# Side-chain replacements in a minibinder for a PaREP1 family protein

The target was a PaREP1 family protein from Thermoproteaceae, possibly a single domain of it.

Target sequence: MSSIPLKLSKPWKDTEEYRKGRLLEARYESELALKFLDAGLYRNAAGKAFQAWKALLAALAVNYSDELARRFKGIRGTRDGKRVSLTDFIIAFMPIGYMLAVAKVL

Starting minibinder: EEEFDEEDDIEDIEEELKLLRLFVKFSDDGHGSSSPVVKSFMRQYLSFLQAVLEAVREGSPERKEAIREALKQFLEKLEKL

Predicted structure:
Amino acid sequence: MSSIPLKLSKPWKDTEEYRKGRLLEARYESELALKFLDAGLYRNAAGKAFQAWKALLAALAVNYSDELARRFKGIRGTRDGKRVSLTDFIIAFMPIGYMLAVAKVL
Amino acid sequence: EEEFDEEDDIEDIEEELKLLRLFVKFSDDGHGSSSPVVKSFMRQYLSFLQAVLEAVREGSPERKEAIREALKQFLEKLEKL
């Protein structure tokens, strides 16, 4: 049973470690999608493939923060009360509503 | 906020597929700076979603092999990053 550390590096602290962690996540989710597919659980497989794509996009985005900042401006609050730029928020969480716009920039 | 793996629905997958098709077309027209790497993964994910929709709607287990191949190709490309 593969385990990825619960704590990913923040993208602004160590961009390369964040990228590697998200790539590992994408691989893990893709392998889980294959297991669901083998079980005939097509909807679950699609959900895990989506999570793999989301993780991949986050991994690719972390080195494009300057380009993303030109497109996405503003501040977001996090659940723990901190405030981060919209760009940092997008890279760290990759919200579904931003995914296509992010891919367009990359 | 893991919407896709909590409440997957055939209609949600169809909407995602429609948006991905539009994005791929937009990127092929050269607008923006989408890299060939991003485009390649998006095309594979698009192919995967298409095959899943056909498998669910038609009840066709033959689509299972197409879905498996798409996932394996996605994984192989990930290994190279």

Nothing was measured in a lab: every structure and every outcome here was a computer prediction.

## Trial 1: F26E

Phe26, in the binder's second helix, rested against the target's Lys104. With glutamate there, the design ranked better than the start and became the reference for the next comparison. Glu26 formed a salt bridge with the same lysine. A ring can cover a lysine's hydrocarbon stem, but a carboxylate can pair with its charged tip, which probably explained the gain.

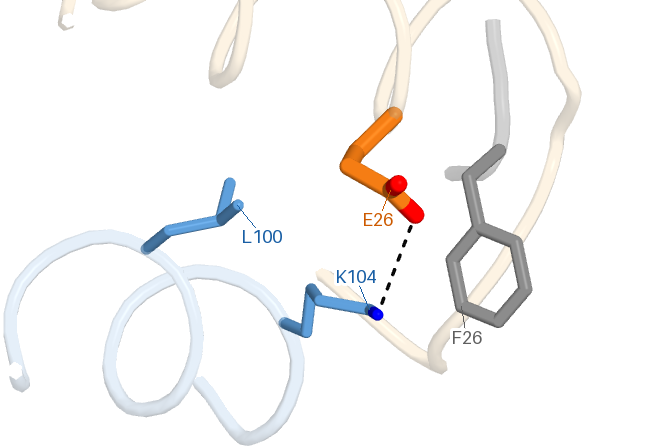
F26E near target Leu100 and Lys104, with the old side chain in gray, the new one in orange and target residues in blue. In every panel, a dashed line is a polar contact in that particular model; only those that persist from model to model count as bonds in the text.

## Trial 2: E7D and L81F

Binder Glu7, in an early loop, had no lasting target contact. The terminal Leu81 touched target Leu23 and hydrogen-bonded to Arg19 through its backbone. The pair was predicted to impair binding and was dropped.

Asp7 stayed off the target, while Phe81 kept both interactions and also reached target Leu60. The contacts did not explain the decline, and neither replacement was tested alone.

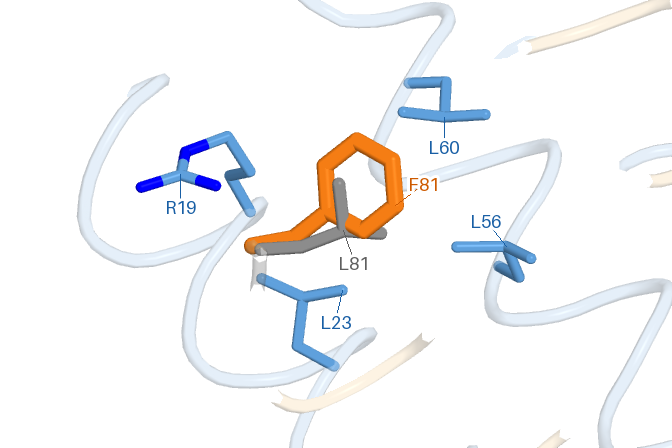
L81F with target Arg19, Leu23, Leu56 and Leu60.

## Trial 3: A55G and I67L

Ala55 in the binder's third helix and Ile67 in its fourth both lay against target Tyr42, and Ile67 also met Leu37. Predicted binding was weaker, so the reference stood.

Gly55 only grazed the tyrosine, and Leu67 kept Leu37 alone. Poorer cover of the Tyr42 ring was a plausible cause, though glycine also tends to destabilize helices.

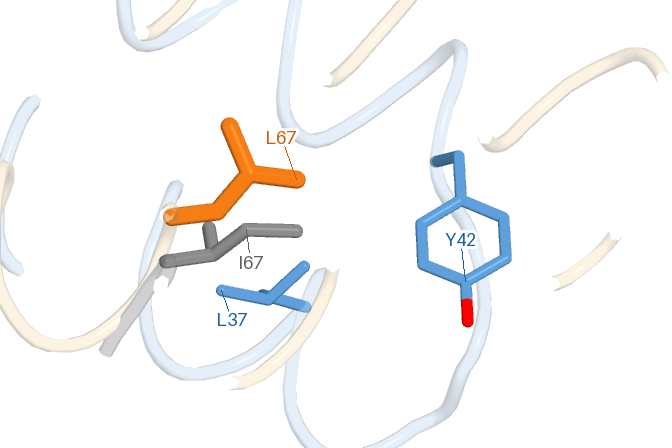
I67L beside target Leu37 and Tyr42.

## Trial 4: E26D and S35T

Binder Glu26 held the salt bridge to target Lys104, and the loop residue Ser35 made a backbone-to-backbone hydrogen bond with target Leu106. The variant ranked about level with the reference and was not kept.

Asp26 preserved the bridge. Thr35 kept the backbone bond and added another to the Leu106 backbone, while binder Asp9 came against target Arg43. These conservative replacements apparently preserved the chemistry that mattered.

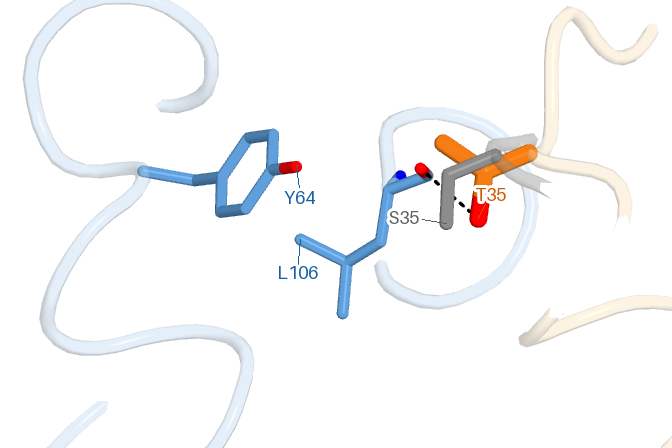
S35T with target Tyr64 and Leu106.

## Trial 5: K64R

Lys64, in the binder's fourth helix, leaned on target Leu37 and Asp38 and hydrogen-bonded to the Asp38 backbone. Arginine left predicted binding essentially unchanged, and lysine stayed. Arg64 still touched Leu37 but bonded to target Tyr42 instead, which looked like an even trade.

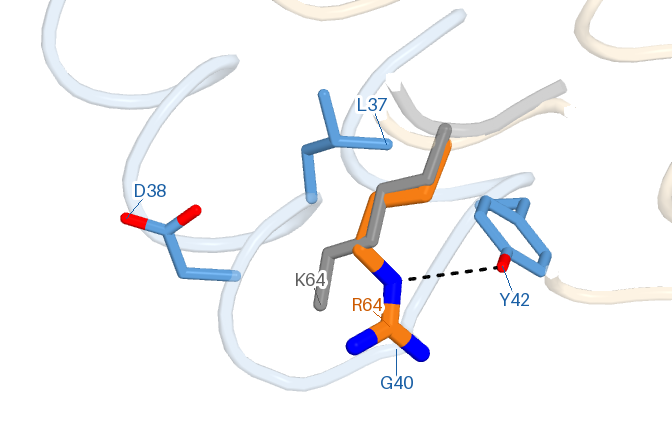
K64R among target Leu37, Asp38, Gly40 and Tyr42.

## Trial 6: E1D and L46I

Neither Glu1, at the binder's N-terminus, nor Leu46, in its third helix, touched the target consistently. This design was predicted to bind better, and both replacements joined F26E in the reference.

The new residues made no steady contact either. Elsewhere, binder Val52 settled against target Tyr42, and binder Ile13 left target Ala46. Any effect was presumably indirect, and the contacts gave no clear reason for it.

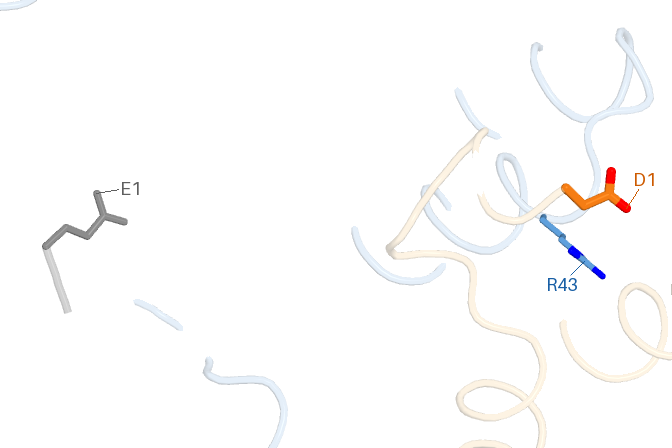
E1D near target Arg43, with the old binder laid onto the new pose.

## Trial 7: L78M

Leu78, late in the binder's fourth helix, sat against target Ala26. Methionine ranked far worse and was discarded.

Met78 touched both Ala26 and target Leu56, but binder Val52 lost Tyr42 at the other end of the interface. The longer, more flexible side chain may have shifted how the helices sat on the target.

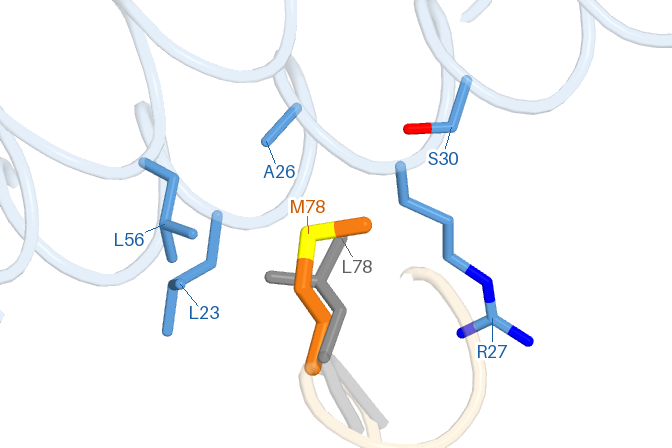
L78M with target Leu23, Ala26, Arg27, Ser30 and Leu56.

## Trial 8: F23L and R68A

Phe23, in the binder's second helix, covered target Ala103 and Lys104. Arg68, in the fourth, formed a salt bridge with target Asp38. Replacing both made little difference to the ranking, and neither was adopted.

Leu23 kept the ring's partners, while Ala68 lost the bridge and only brushed target Leu34 and Leu37. Binder Ser35 gained a hydrogen bond to the target's Leu106 backbone, and binder Lys72 reached Leu34. The bridge seemed dispensable, unless these gains masked its loss.

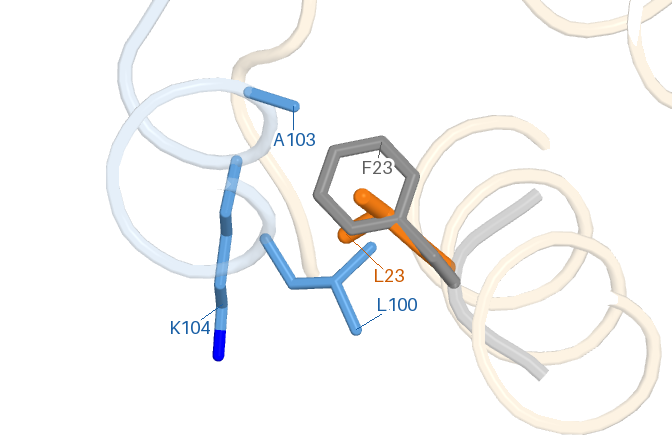
F23L against target Leu100, Ala103 and Lys104.

## Trial 9: L75I and L78V

In the binder's fourth helix, Leu75 spanned target Arg27, Ser30 and Glu31, and Leu78 touched Ala26. The variant was predicted to bind worse and was set aside.

Ile75 lost Arg27, and Val78 traded Ala26 for target Leu23. New contacts elsewhere, including binder Phe41 with target Trp53, did not compensate. Both new residues branch close to the backbone, which may have suited this helix and its target surface less well than leucine.

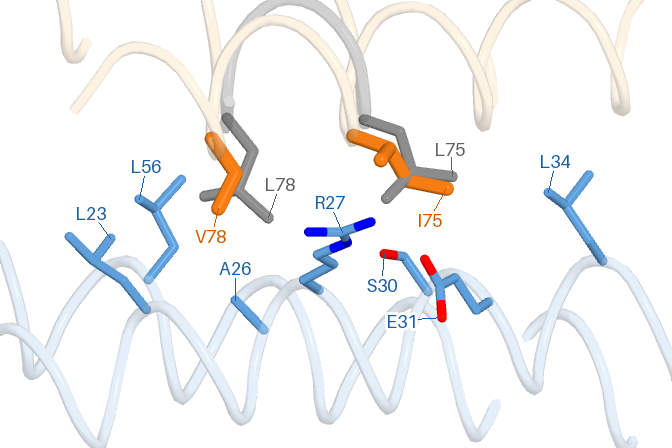
L75I and L78V with target Leu23, Ala26, Arg27, Ser30, Glu31, Leu34 and Leu56.

## Trial 10: S35G and F74L

The binder's loop residue Ser35 made only glancing contact with target Leu106 in this reference. Phe74, in the fourth helix, nestled against target Trp53 and Leu56. Predicted binding was far weaker, and the pair was rejected.

The complex could not be modelled reliably, so no new contacts could be read. Leucine may have underfilled the ring's space, or glycine may have loosened the loop.

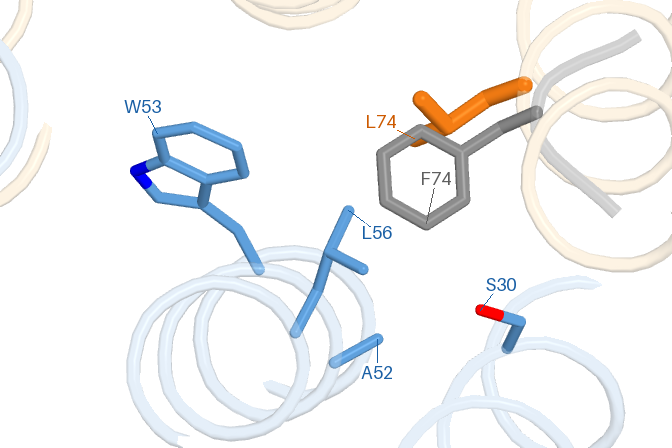
F74L with target Ser30, Ala52, Trp53 and Leu56.

## Trial 11: E2L and F74R

Glu2, in the binder's first helix, had no regular target partner, whereas Phe74 lay on target Trp53 and Leu56. The design ranked far worse, leaving the reference unchanged.

Again no trustworthy arrangement emerged. A charge would be costly to bury in this nonpolar patch. Both variants lacking Phe74 fared badly, which suggested that the ring mattered, although each carried another replacement.

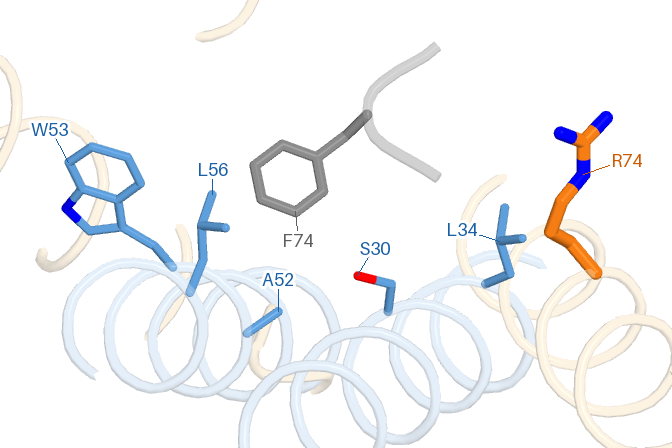
F74R with target Ser30, Leu34, Ala52, Trp53 and Leu56, the variant laid onto the earlier design's pose.

## Trial 12: F23I and P61D

Binder Phe23 touched target Ala103 and Lys104. Pro61, in the loop between the binder's third and fourth helices, skimmed target Tyr42. Together the replacements were predicted to improve binding greatly, and both entered the reference.

Ile23 lay against Leu100 and Lys104, and Asp61 hydrogen-bonded to Tyr42, which proline's side chain cannot do. Binder Ser34 and Ser35 gained hydrogen bonds to the backbone of target Lys104 and Leu106, and binder Leu78 reached target Leu56. Binder Val56 eased off Tyr42, and Lys64 stopped leaning on Asp38. A better-seated loop and the new tyrosine bond could both have helped, so neither replacement could take sole credit.

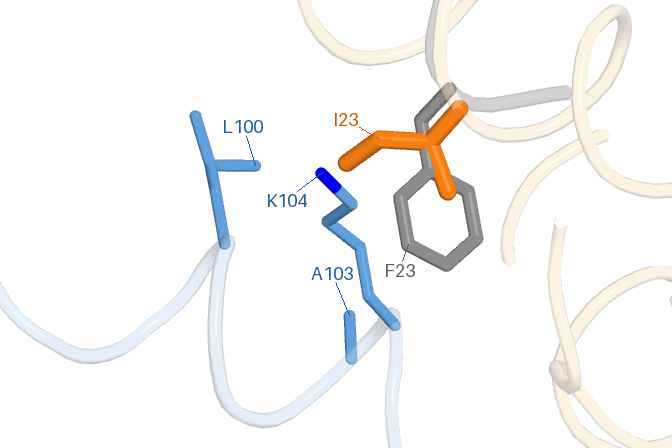
F23I beside target Leu100, Ala103 and Lys104.

## Trial 13: V38E

Val38, in the binder's third helix, made a hydrophobic contact with target Leu106. Glutamate was predicted to impair binding severely and was not kept.

Glu38 found no steady partner. Binder Leu20 lost target Leu100, and binder Ser33 and Ser34 lost hydrogen bonds to the backbone of Lys104 and Ala103. A charge facing leucine probably unsettled this whole region.

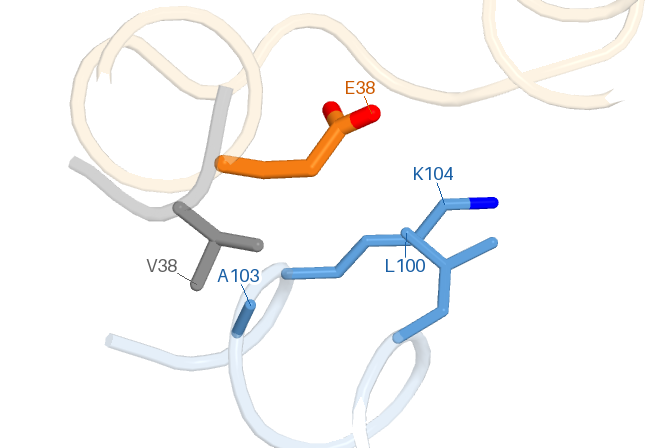
V38E near target Leu100, Ala103 and Lys104, with the old binder laid onto the new pose.

## Trial 14: V38E and K64R

Binder Val38 touched target Leu106, while binder Lys64 lay along target Leu37 and Tyr42 and bonded to the Asp38 backbone. This combination ranked far below the reference and was dropped.

The model could not place the binder with confidence. V38E had been very damaging alone, so it was the likely cause, and arginine offered no rescue.

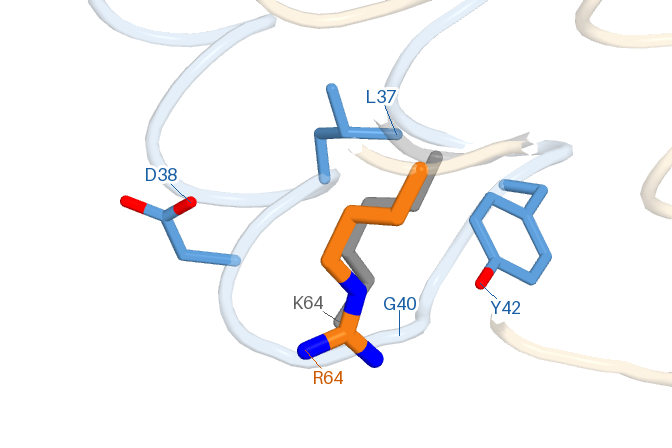
K64R with target Leu37, Asp38, Gly40 and Tyr42.

## Trial 15: V56A and K64R

Val56, in the binder's third helix, lightly touched target Tyr42 and Arg43. Binder Lys64 had its contacts with Leu37, Tyr42 and the Asp38 backbone. Predicted binding became far weaker, and the reference stayed.

Ala56 lost touch with the target, and Arg64 moved its hydrogen bond to Tyr42. Binder Val52 lost Tyr42, Phe48 lost target Ala45, and Ser34 lost its backbone bond with Lys104. Since K64R had been neutral in an earlier design, suspicion fell on V56A. Valine may have supported the surrounding packing despite its light contact.

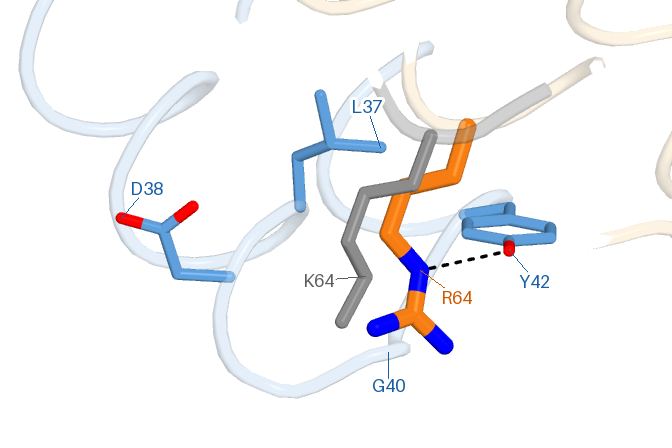
K64R near target Leu37, Asp38, Gly40 and Tyr42.

## Trial 16: D1V and V52M

The binder's Asp1 had no steady target contact, and Val52, in its third helix, rested on target Tyr42. The pair ranked worse and was not carried forward.

Val1 remained uninvolved, while Met52 touched Tyr42 and target Ala46. However, binder Phe48, Ala55 and Arg68 lost target Ala45, Tyr42 and Leu37, respectively. Methionine may have crowded its neighbors, though D1V could not be ruled out.

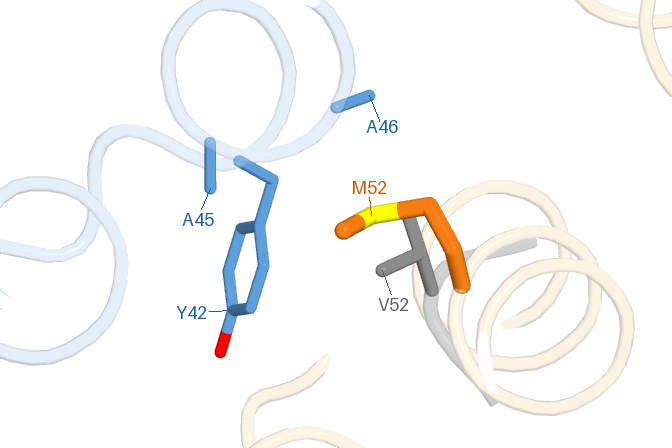
V52M with target Tyr42, Ala45 and Ala46.

## Trial 17: A55I

Binder Ala55 presented its methyl group to target Tyr42. With isoleucine the design was predicted to bind worse, so alanine remained.

Ile55 still met the tyrosine. Binder Asp61 also pressed against it and Glu16 reached target Phe50, but binder Phe74 lost Trp53. The extra bulk may have nudged the binder out of position. Taken with the glycine variant in trial 3, this hinted that alanine was about the size that fitted.

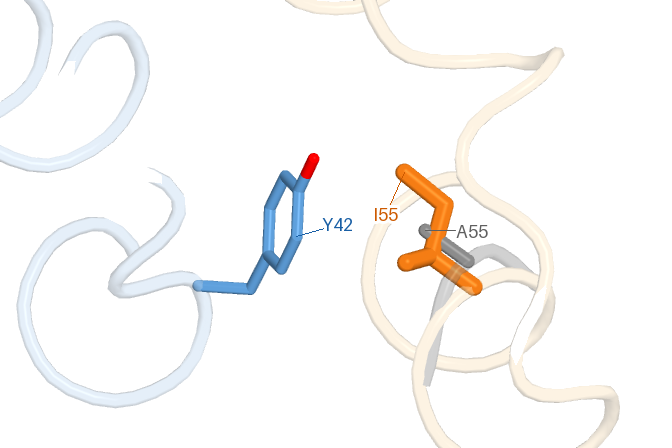
A55I against target Tyr42.

## Trial 18: E6P

Glu6, in the binder's first helix, made no persistent target contact. Proline neither raised nor lowered the ranking appreciably and was not adopted.

Pro6 touched target Ala46 and Gly47, and binder Glu7 met Arg43 and hydrogen-bonded to Asn44. Binder Phe74 lost Trp53. The new contacts may have been worth little, or been offset by that loss.

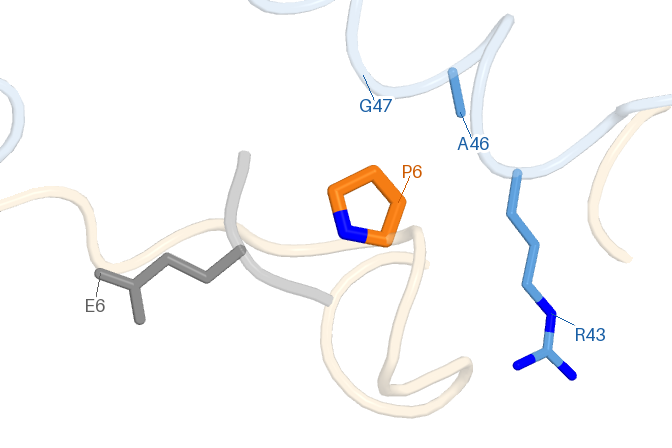
E6P near target Arg43, Ala46 and Gly47, with the old binder laid onto the new pose.

## Trial 19: K64R

Binder Lys64, lying on target Leu37 and Tyr42 and bonded to the Asp38 backbone, was this time replaced alone in the current reference. Predicted binding stayed about the same, and lysine was retained.

Arg64 kept both packing partners and switched its hydrogen bond to Tyr42, while binder Phe74 lost Trp53. Either long, basic residue seemed to serve. This pointed more firmly to V38E and V56A as the causes in trials 14 and 15.

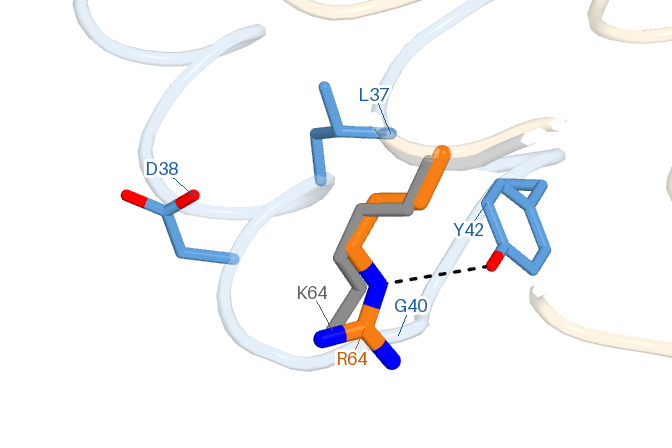
K64R alongside target Leu37, Asp38, Gly40 and Tyr42.

## The overall best design

The best design came from trial 12 and carried E1D, F23I, F26E, L46I and P61D. It ranked far better than the start, and its interface was predicted with confidence.

Its sequence: DEEFDEEDDIEDIEEELKLLRLIVKESDDGHGSSSPVVKSFMRQYISFLQAVLEAVREGSDERKEAIREALKQFLEKLEKL

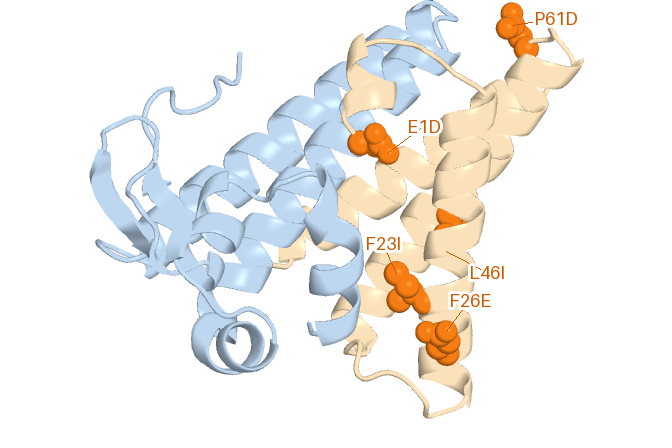
The whole final complex, with the target in pale blue, the binder in pale orange and the side chains that differ from the start as orange spheres.

## What this target wants from a binder

The predictions favored a hydrophobic center built on the binder's third and fourth helices. Binder Phe41, Met42, Tyr45 and Phe48 covered the target's Ala45 to Leu56 stretch, and Leu71 met Ala33 and Leu34, though none of these was varied. Beside them, the results supported an aromatic ring at binder position 74, against target Trp53 and Leu56, and leucines at 75 and 78.

Around target Tyr42, the favored arrangement was closely fitted nonpolar side chains, namely binder Val52, Ala55, Val56 and Ile67, with Asp61 as a hydrogen-bond partner. Lysine or arginine served at binder position 64.

At target Leu100 to Leu106, the predictions favored a nonpolar Val38 and a serine loop at binder positions 33 to 35 bonding to the target's backbone. The best design also had Ile23 here, which arrived together with Asp61. An acidic residue at binder position 26 was favored over phenylalanine, although its salt bridge to Lys104 was not a steady contact in the final model.

The predictions argued against a negative charge at binder position 38, methionine at 78, extra bulk at 55 and, less directly, trimming Val56 or giving up Phe74. Touching more of the target was not enough, since several larger side chains gained neighbors in designs that ranked worse.